# Reading a nanobody interface on a DUF3224 protein

The starting design is a nanobody that sits mainly with its CDR2 loop against the strands of a DUF3224 domain-containing protein from Myxococcia. All complexes here are computer models, and every outcome is a prediction drawn from them.

Target: MKMDITMTYSFDGWDEKAIHEAEGELKMARAEVKKSYTGGFEGKGMLEYTMVYLKEGKASYTGLERMVGSIGDKQGSFVVRDIGIYEDAKAVGRFEILAESGTGDFVGIRGQGEYGLGESGGEYKITWKVAFVNS

Starting binder: DVQLVESGGGLVQAGGSLGLSCAASGTTARAWMVGWYRQAPGKQREMVATSIGELFAEYADSAKGRFTISRDNAKNTVYLQMNSLKPEDTAVYYCNYKFLVNKDEVADYWGQGTQVTVSS

Predicted starting complex, target first:
């Protein structure tokens, strides 16, 4: 079974701390981030970003997010890997549901998506290509 | 105990510019999210621009390319530079500061609002 789901999210918290910061060197930081999702996925996310600030207004980041919630009648949790670049007030990147990370009704969940490319509208709408795979 | 004071609003002709500021007092804590929202008569309050963490900013479609959010953490102040103003930008503008109380709790503060009126 394959489906596209579209969701929006908001931030519930962002706790950022420097990993490395020195004059003349690129700053690296870690952020613990909480999110709320509505739409095709309803639930919460707990995300850890690692970021490098490449120049004024630009950063590269990667993160792992544990998502807990529902897609329709299915409930459970899964982990998402997120990789992207922020520049000029726009994040462009991709994400992927880690295989074997699903619990509950999400056992066997797979998925991926991209964001930022071709985007207009200003709000973070994310469309995921989701599938359930068994052996 | 946190007090927010917006300033910089007023009357401006279409095509003009205004800079808003919002200073937070009564705390030395740094907000994890600061933003500008607006409410026109008879409408719901809507996000205009938000700044998250050290770098990230988000803008409503109506603001992209014309408005710029910035912050000065040393002064605990957030700014909104508004350029190429249009009559539809007329609204009361509110600043919003969000602080983490602990890992599970957010303290949310709003300014009193400042009127922006754009004449044609």
């Amino acid at each position: 079974m394959k489906m596209d789901i579209t969701m929006t999210y908001s931030f519930d918290g962002w706790d950022e701390k420097a990993i490395h910061e020195a004059e003349g060197e690129l700053k690296m930081a870690r952020a613990e981030v909480k999110k709320s999702y509505t739409g095709g996925f309803e639930g919460k996310g707990m995300l850890e970003y690692t970021m490098v600030y490449l120049k004024e207004g630009k950063a590269s980041y990667t993160g792992l997010e544990r998502m807990v919630g529902s897609i329709g009648d299915k409930q459970g949790s899964f982990v998402v890997r997120d990789i992207g670049i922020y520049e000029d007030a726009k994040a462009v990147g991709r994400f992927e549901i880690l295989a074997e990370s699903g619990t509950g009704d999400f056992v066997g969940i797979r998925g991926q998506g991209e964001y930022g490319l071709g985007e207009s509208g200003g709000e973070y709408k994310i469309t995921w290509k989701v599938a359930f795979v068994n052996s | 105990d946190v007090q927010l004071v917006e300033s910089g609003g007023g009357l401006v002709q279409a095509g003009g510019s205004l800079g808003l500021s919002c200073a937070a007092s009564g705390t030395t804590a740094r907000a994890w999210m600061v933003g500008w929202y607006r409410q026109a008569p008879g409408k719901q309050r809507e996000m205009v621009a938000t700044s998250i963490g050290e770098l990230f900013a988000e803008y409503a479609d109506s603001a992209k390319g014309r408005f710029t959010i910035s912050r000065d953490n040393a002064k605990n102040t957030v700014y909104l530079q508004m350029n190429s103003l249009k009559p539809e930008d007329t609204a009361v503008y509110y600043c919003n500061y969000k602080f983490l109380v602990n890992k599970d709790e957010v303290a949310d503060y709003w300014g009193q609002g400042t009127q922006v009126t754009v004449s044609s």

Numbering is sequential along each chain and follows no antibody scheme. In the binder, Trp32 of CDR1 lies along target residues Phe11 to Trp14. Ile52, Leu55 and Phe56 of CDR2 cover a largely aromatic surface that includes target Phe11, Trp14, Met51, Tyr53 and Tyr86. CDR3 reaches target Asp15 and Lys34.

Every substitution is made in the binder. Each mutant is built on and compared with the baseline, the best design so far.

## Mutant 1

Leu55 rests against target Tyr53, Gly57, Lys58, Ala59 and Tyr86, and Asp104 forms a salt bridge with target Lys34. Is tyrosine in place of Leu55, with serine in place of Asp104, a predicted upgrade?

No, it is a large downgrade, and no reliable pose emerges. Tyrosine may be too bulky, and serine cannot form a salt bridge, but either could be responsible.

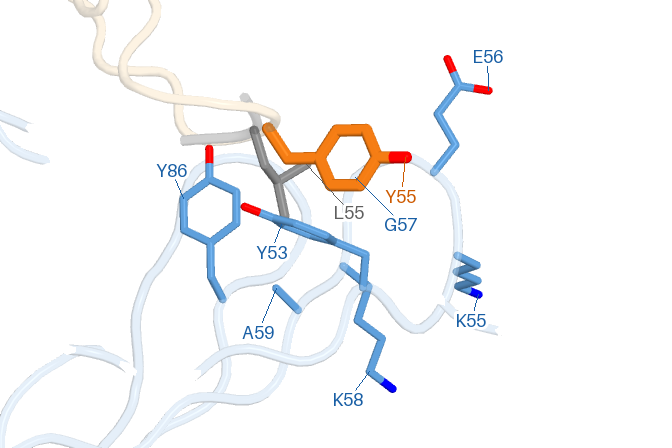
Tyrosine in place of Leu55 near target Tyr53, Ala59 and Tyr86, with the old side chain gray, the new one orange and the target blue. Only one of the repeated predictions is pictured each time, with dashes for its possible hydrogen bonds; a bond that most other predictions lack is treated as absent in the text.

## Mutant 2

Glu58 grazes target Phe11 and Tyr124, while Leu100 touches target Asp15. Is predicted binding gained or reduced with methionine in place of Glu58 and tyrosine in place of Leu100?

It is gained, and this becomes the baseline. Met58 settles against target Tyr124. Tyr100 spans target Gly13 to Asp15 and hydrogen-bonds to the Trp14 backbone. Both probably help by turning sparse contacts into fuller ones.

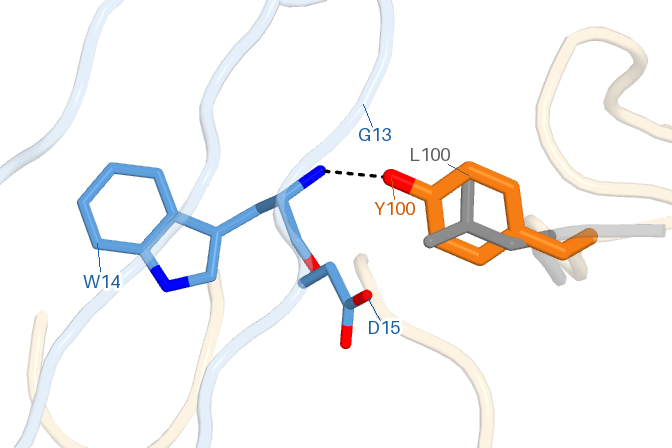
Tyrosine in place of Leu100, beside target Gly13, Trp14 and Asp15.

## Mutant 3

Ala57 makes a backbone hydrogen bond to target Tyr86, and Tyr100 covers target Gly13 to Asp15. How do phenylalanine in place of Ala57 and aspartate in place of Tyr100 compare with the baseline?

They are predicted to underperform it badly, and the placement becomes uncertain. Aspartate brings negative charge toward target Asp15, while phenylalanine may crowd the backbone pairing.

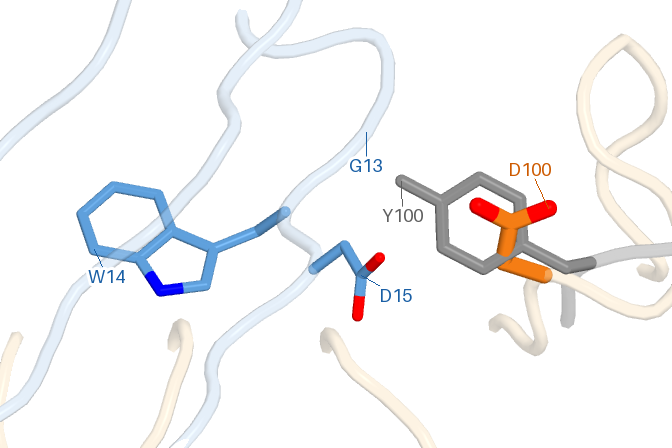
Aspartate in place of Tyr100, with target Gly13, Trp14 and Asp15.

## Mutant 4

Trp32 covers target Phe11 to Trp14, and Leu55 lies by target Tyr53 and Tyr86. Is methionine in place of Trp32, with asparagine in place of Leu55, bad news for predicted binding?

Yes, very bad news. Met32 keeps only target Trp14, and Asn55 only target Tyr53. New contacts elsewhere, including a salt bridge from binder Glu54 to target Lys27, apparently cannot make up for the lost nonpolar coverage.

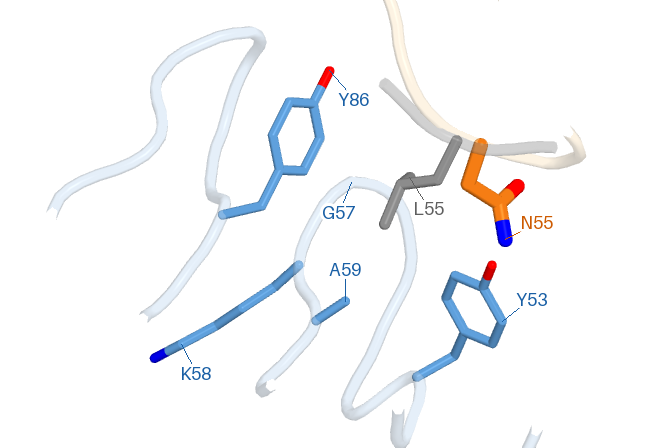
Asparagine in place of Leu55, near target Tyr53, Ala59 and Tyr86.

## Mutant 5

Glu54 lies against target Glu16 and bonds to it through the backbone, as Ala57 does to target Tyr86. Is threonine in place of Glu54, with valine in place of Ala57, a predicted upgrade?

Yes, and both are carried forward. The backbone bonds survive, while Thr54 adds a side-chain hydrogen bond to target Glu16 and contact with target Tyr53. A hydroxyl plausibly suits Glu16 better than another acid does. Valine's branching also suits an extended backbone.

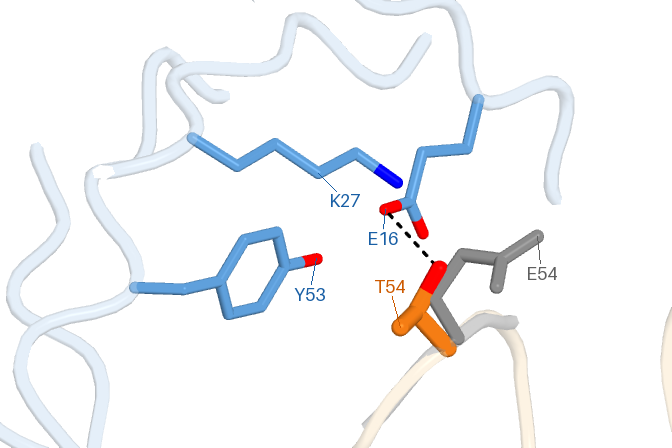
Threonine in place of Glu54, with target Glu16, Lys27 and Tyr53.

## Mutant 6

Ala29 has no lasting contact with the target, and Val106 only brushes target Asp12. Is predicted binding gained or reduced with glycine in place of Ala29 and threonine in place of Val106?

It is gained, giving a new baseline. Neither position gains a contact, so any effect is probably indirect. Elsewhere, binder Val57 meets target Ala89, and framework residues Asp61 and Lys64 bond to the backbone of target Gly121 and Gly118, respectively.

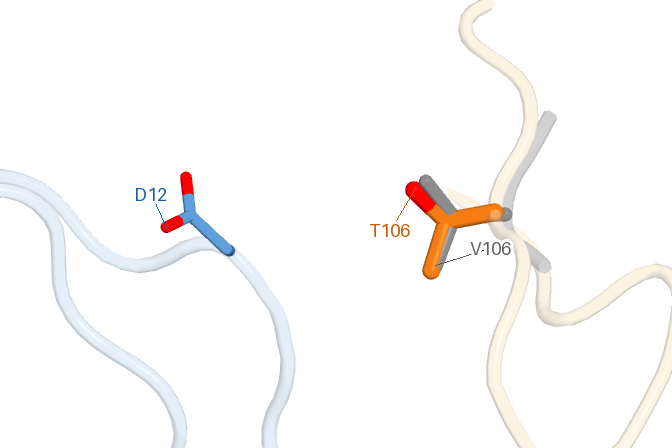
Threonine in place of Val106, near target Asp12.

## Mutant 7

Leu55 touches target Tyr53 and Tyr86, and Phe56 nestles among target Trp14, Met51, Ala59 and Tyr86. How does lysine in place of both Leu55 and Phe56 compare with the baseline?

It is predicted to fall far short, with no dependable pose. Burying charged groups against this nonpolar surface is probably too costly.

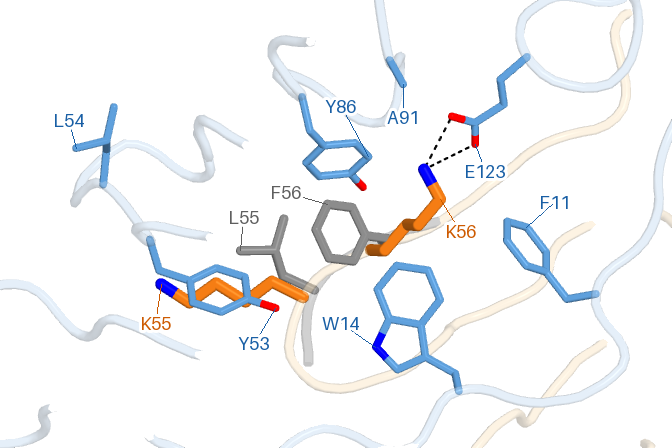
Lysine in place of both Leu55 and Phe56, with target Trp14, Tyr53 and Tyr86.

## Mutant 8

Phe56 sits between target Trp14, Met51 and Tyr86, while Met58 contacts target Gly118, Gly122 and Tyr124. Is alanine in place of Phe56, with histidine in place of Met58, bad news for predicted binding?

Yes, the drop is large. Ala56 scarcely reaches target Tyr86, though His58 still lies along target Gly122 to Tyr124. Binder Tyr59 loses target Ala89, and binder Lys64 its bond to Gly118. The space vacated by the phenyl ring is the likelier cause.

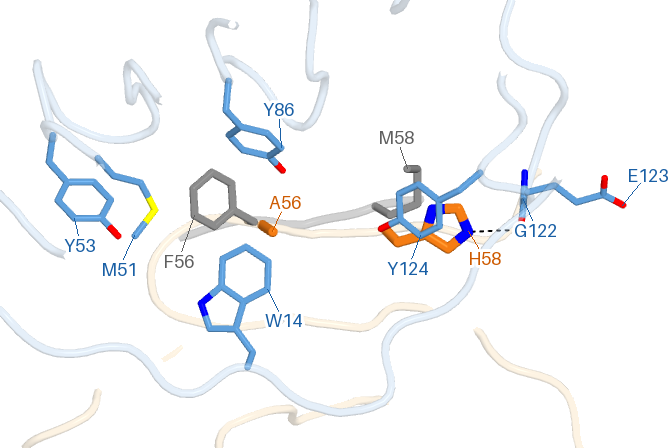
Alanine in place of Phe56 and histidine in place of Met58, with target Trp14, Tyr86 and Tyr124.

## Mutant 9

Ile52 contacts target Phe11 and Trp14, and Leu55 contacts target Tyr53, Gly57, Ala59 and Tyr86. Is leucine in place of Ile52, with isoleucine in place of Leu55, a predicted upgrade?

Yes, and the pair joins the baseline. Leu52 keeps the same partners. Ile55 trades target Ala59 for Lys58 and retains the backbone bond to Tyr86. The contacts explain little, but the altered branching may fit more snugly.

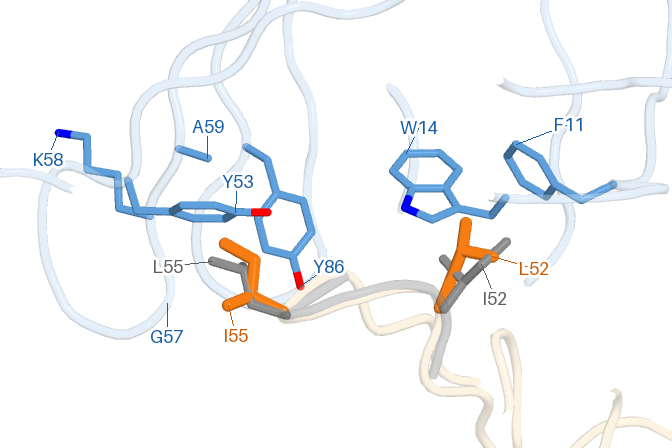
Leucine in place of Ile52 and isoleucine in place of Leu55, with target Phe11, Trp14, Tyr53 and Tyr86.

## Mutant 10

Leu52 rests on target Phe11 and Trp14, and Ile55 on target Tyr53, Gly57, Lys58 and Tyr86. Is predicted binding gained or reduced with phenylalanine in place of Leu52 and tryptophan in place of Ile55?

It is sharply reduced, and the binder shifts. Phe52 keeps its partners, but Trp55 takes up target Met51 and Ala59, while binder Phe56 loses those two and Tyr53. The larger rings seem to displace a well-seated neighbor.

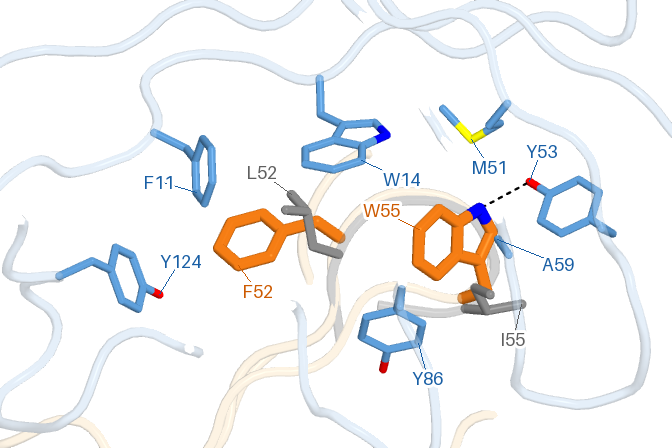
Phenylalanine in place of Leu52 and tryptophan in place of Ile55, with target Phe11, Trp14, Met51 and Tyr86.

## Mutant 11

Trp32 stretches along target Phe11 to Trp14, and Met58 meets target Gly118, Gly122 and Tyr124. How do valine in place of Trp32 and glutamate in place of Met58 compare with the baseline?

They are predicted to do far worse, and the model finds no convincing placement. The starting design docked with Glu58, so suspicion falls mainly on losing tryptophan's broad face.

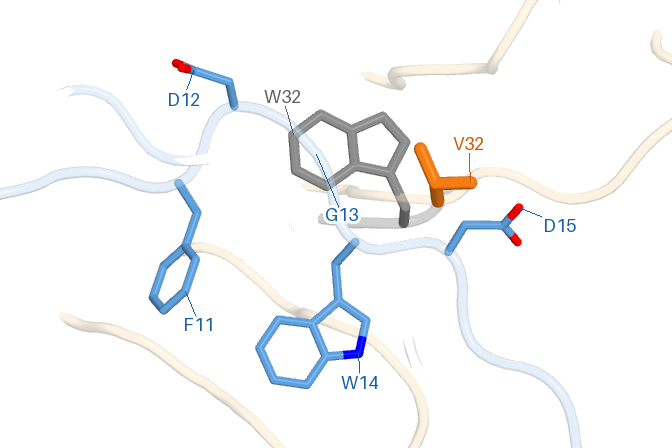
Valine in place of Trp32, beside target Phe11 to Asp15.

## Mutant 12

Gly53 skims target Trp14 and Glu16, and Tyr100 bonds to the backbone of target Trp14 and Asp15. Is lysine in place of Gly53, with phenylalanine in place of Tyr100, bad news for predicted binding?

Yes, by a wide margin. Phe100 keeps ring contact but has no hydroxyl for those bonds. Lys53 hardly meets target Glu16, binder Thr54 loses its backbone bond there, and binder Met58 leaves target Gly118. A distorted CDR2 may add to the cost of the missing hydroxyl.

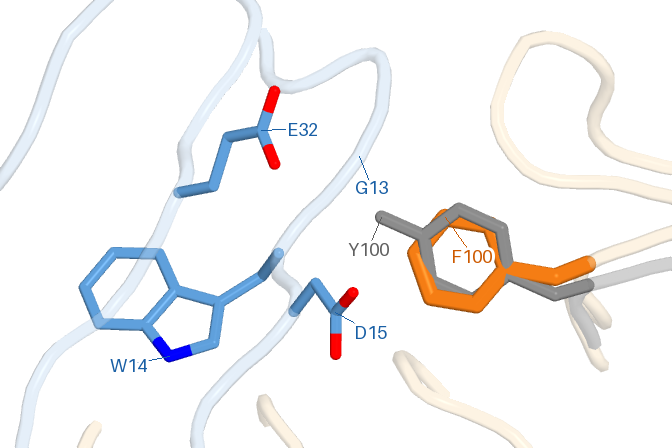
Phenylalanine in place of Tyr100, with target Gly13, Trp14, Asp15 and Glu32.

## Mutant 13

Gly53 lightly touches target Trp14 and Glu16, while Phe56 contacts target Trp14, Met51, Tyr53, Ala59 and Tyr86. Is serine in place of Gly53, with glycine in place of Phe56, a predicted upgrade?

No, it is a steep downgrade. Ser53 adds nothing, Gly56 only grazes target Tyr86 and Tyr124, and binder Ile55 loses target Gly57 and Lys58. Removing the ring probably hollows out the interface. Thr54 again loses its backbone bond, hinting that the loop needs glycine at 53.

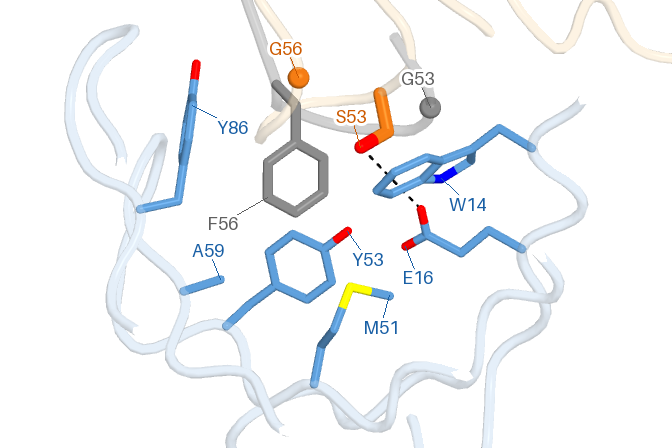
Serine in place of Gly53 and glycine in place of Phe56, with target Trp14, Glu16, Met51 and Tyr86.

## Mutant 14

Thr54 bonds to target Glu16, and Met58 lies against target Gly118, Gly122 and Tyr124. Is predicted binding gained or reduced with aspartate in place of both Thr54 and Met58?

It is greatly reduced. Asp54 gains a salt bridge with target Lys27 but sits close to the like-charged Glu16. Asp58 hydrogen-bonds to target Gly122 and Tyr124. Repulsion and lost nonpolar contact probably outweigh the new bonds.

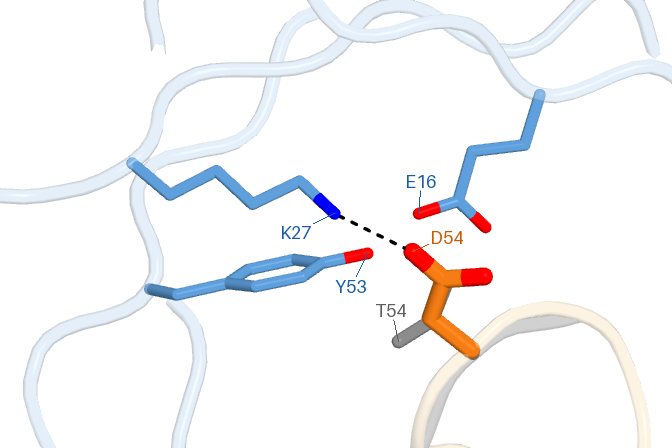
Aspartate in place of Thr54, with target Glu16, Lys27 and Tyr53.

## Mutant 15

Thr54 engages target Glu16 and Tyr53, while Thr106 brushes target Asp12. How do lysine in place of Thr54 and leucine in place of Thr106 compare with the baseline?

They are predicted to trail it by far. Leu106 stays peripheral, and Lys54 loses the hydrogen bonds to target Glu16 without forming a salt bridge. Opposite charge alone seems a poor substitute for a short, well-placed hydroxyl.

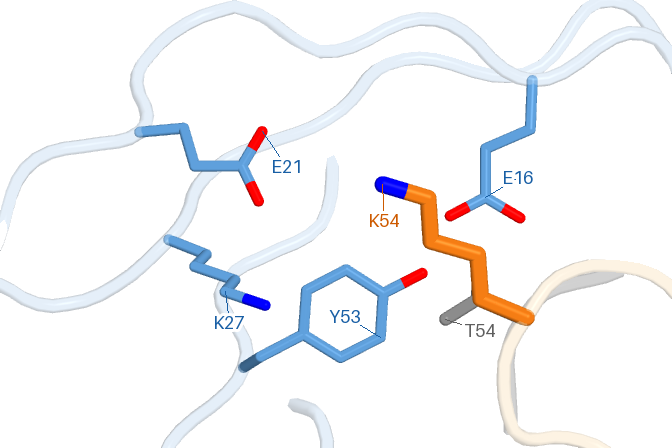
Lysine in place of Thr54, with target Glu16, Glu21, Lys27 and Tyr53.

## Mutant 16

Tyr100 lies on and bonds to target Trp14 and Asp15, and Thr106 skims target Asp12. Is glutamate in place of Tyr100, with phenylalanine in place of Thr106, bad news for predicted binding?

Yes, the loss is large. Glu100 holds no lasting contact, Phe106 only grazes target Asp12 and Lys34, and binder Lys64 loses its bond to target Glu119. As with aspartate, an acid probably suits the neighborhood of target Asp15 poorly.

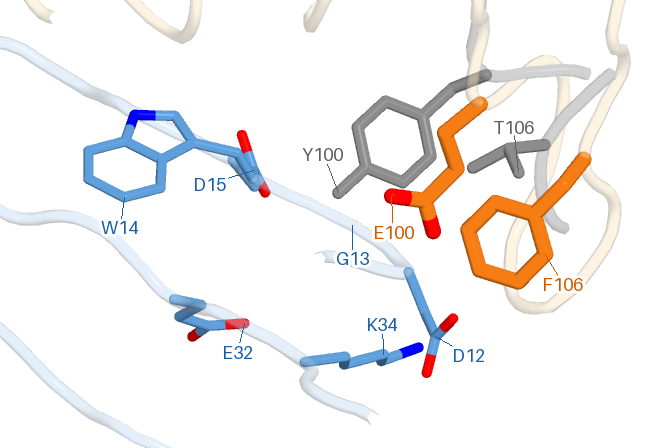
Glutamate in place of Tyr100 and phenylalanine in place of Thr106, with target Asp12, Trp14, Asp15 and Lys34.

## The best design and what the target wants

Mutant 9 is the best overall, with a confidently modeled interface and far better predicted binding than the start. It carries the new residues Gly29, Leu52, Thr54, Ile55, Val57, Met58, Tyr100 and Thr106.

Final binder: DVQLVESGGGLVQAGGSLGLSCAASGTTGRAWMVGWYRQAPGKQREMVATSLGTIFVMYADSAKGRFTISRDNAKNTVYLQMNSLKPEDTAVYYCNYKFYVNKDETADYWGQGTQVTVSS

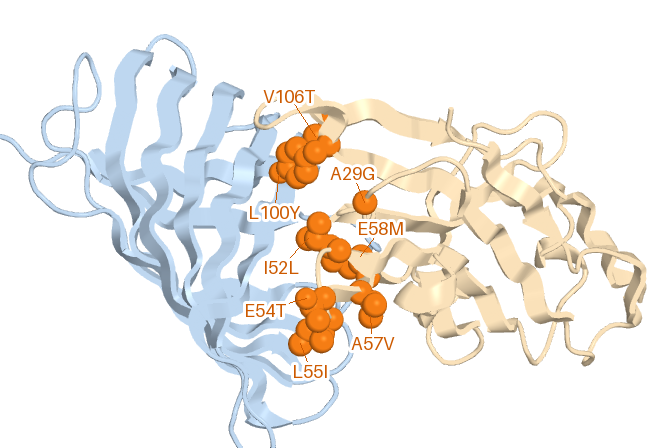
The final complex, with the target pale blue, the binder pale orange and side chains that differ from the start as orange spheres.

Because substitutions came in pairs, single-position preferences remain inferences. The predictions favor a nonpolar core on the binder: Trp32 along target Phe11 to Trp14, Phe56 among target Trp14, Met51 and Tyr86, and medium aliphatic side chains at 52 and 55. Glycine at 53, valine at 57 and methionine at 58 complete that loop.

Around this core, they favor neutral hydrogen-bond donors, with Thr54 for target Glu16 and Tyr100 for the backbone of target Trp14 and Asp15. The best design also keeps binder Asp104 paired with target Lys34, and binder Asp61 and Lys64 against the target loop from Gly118 to Gly121.

They disfavor shrinking binder positions 32 or 56, large rings at 52, 55 or 57, polar or charged groups at 55 or 56, and charges at 54 or acids at 58 and 100.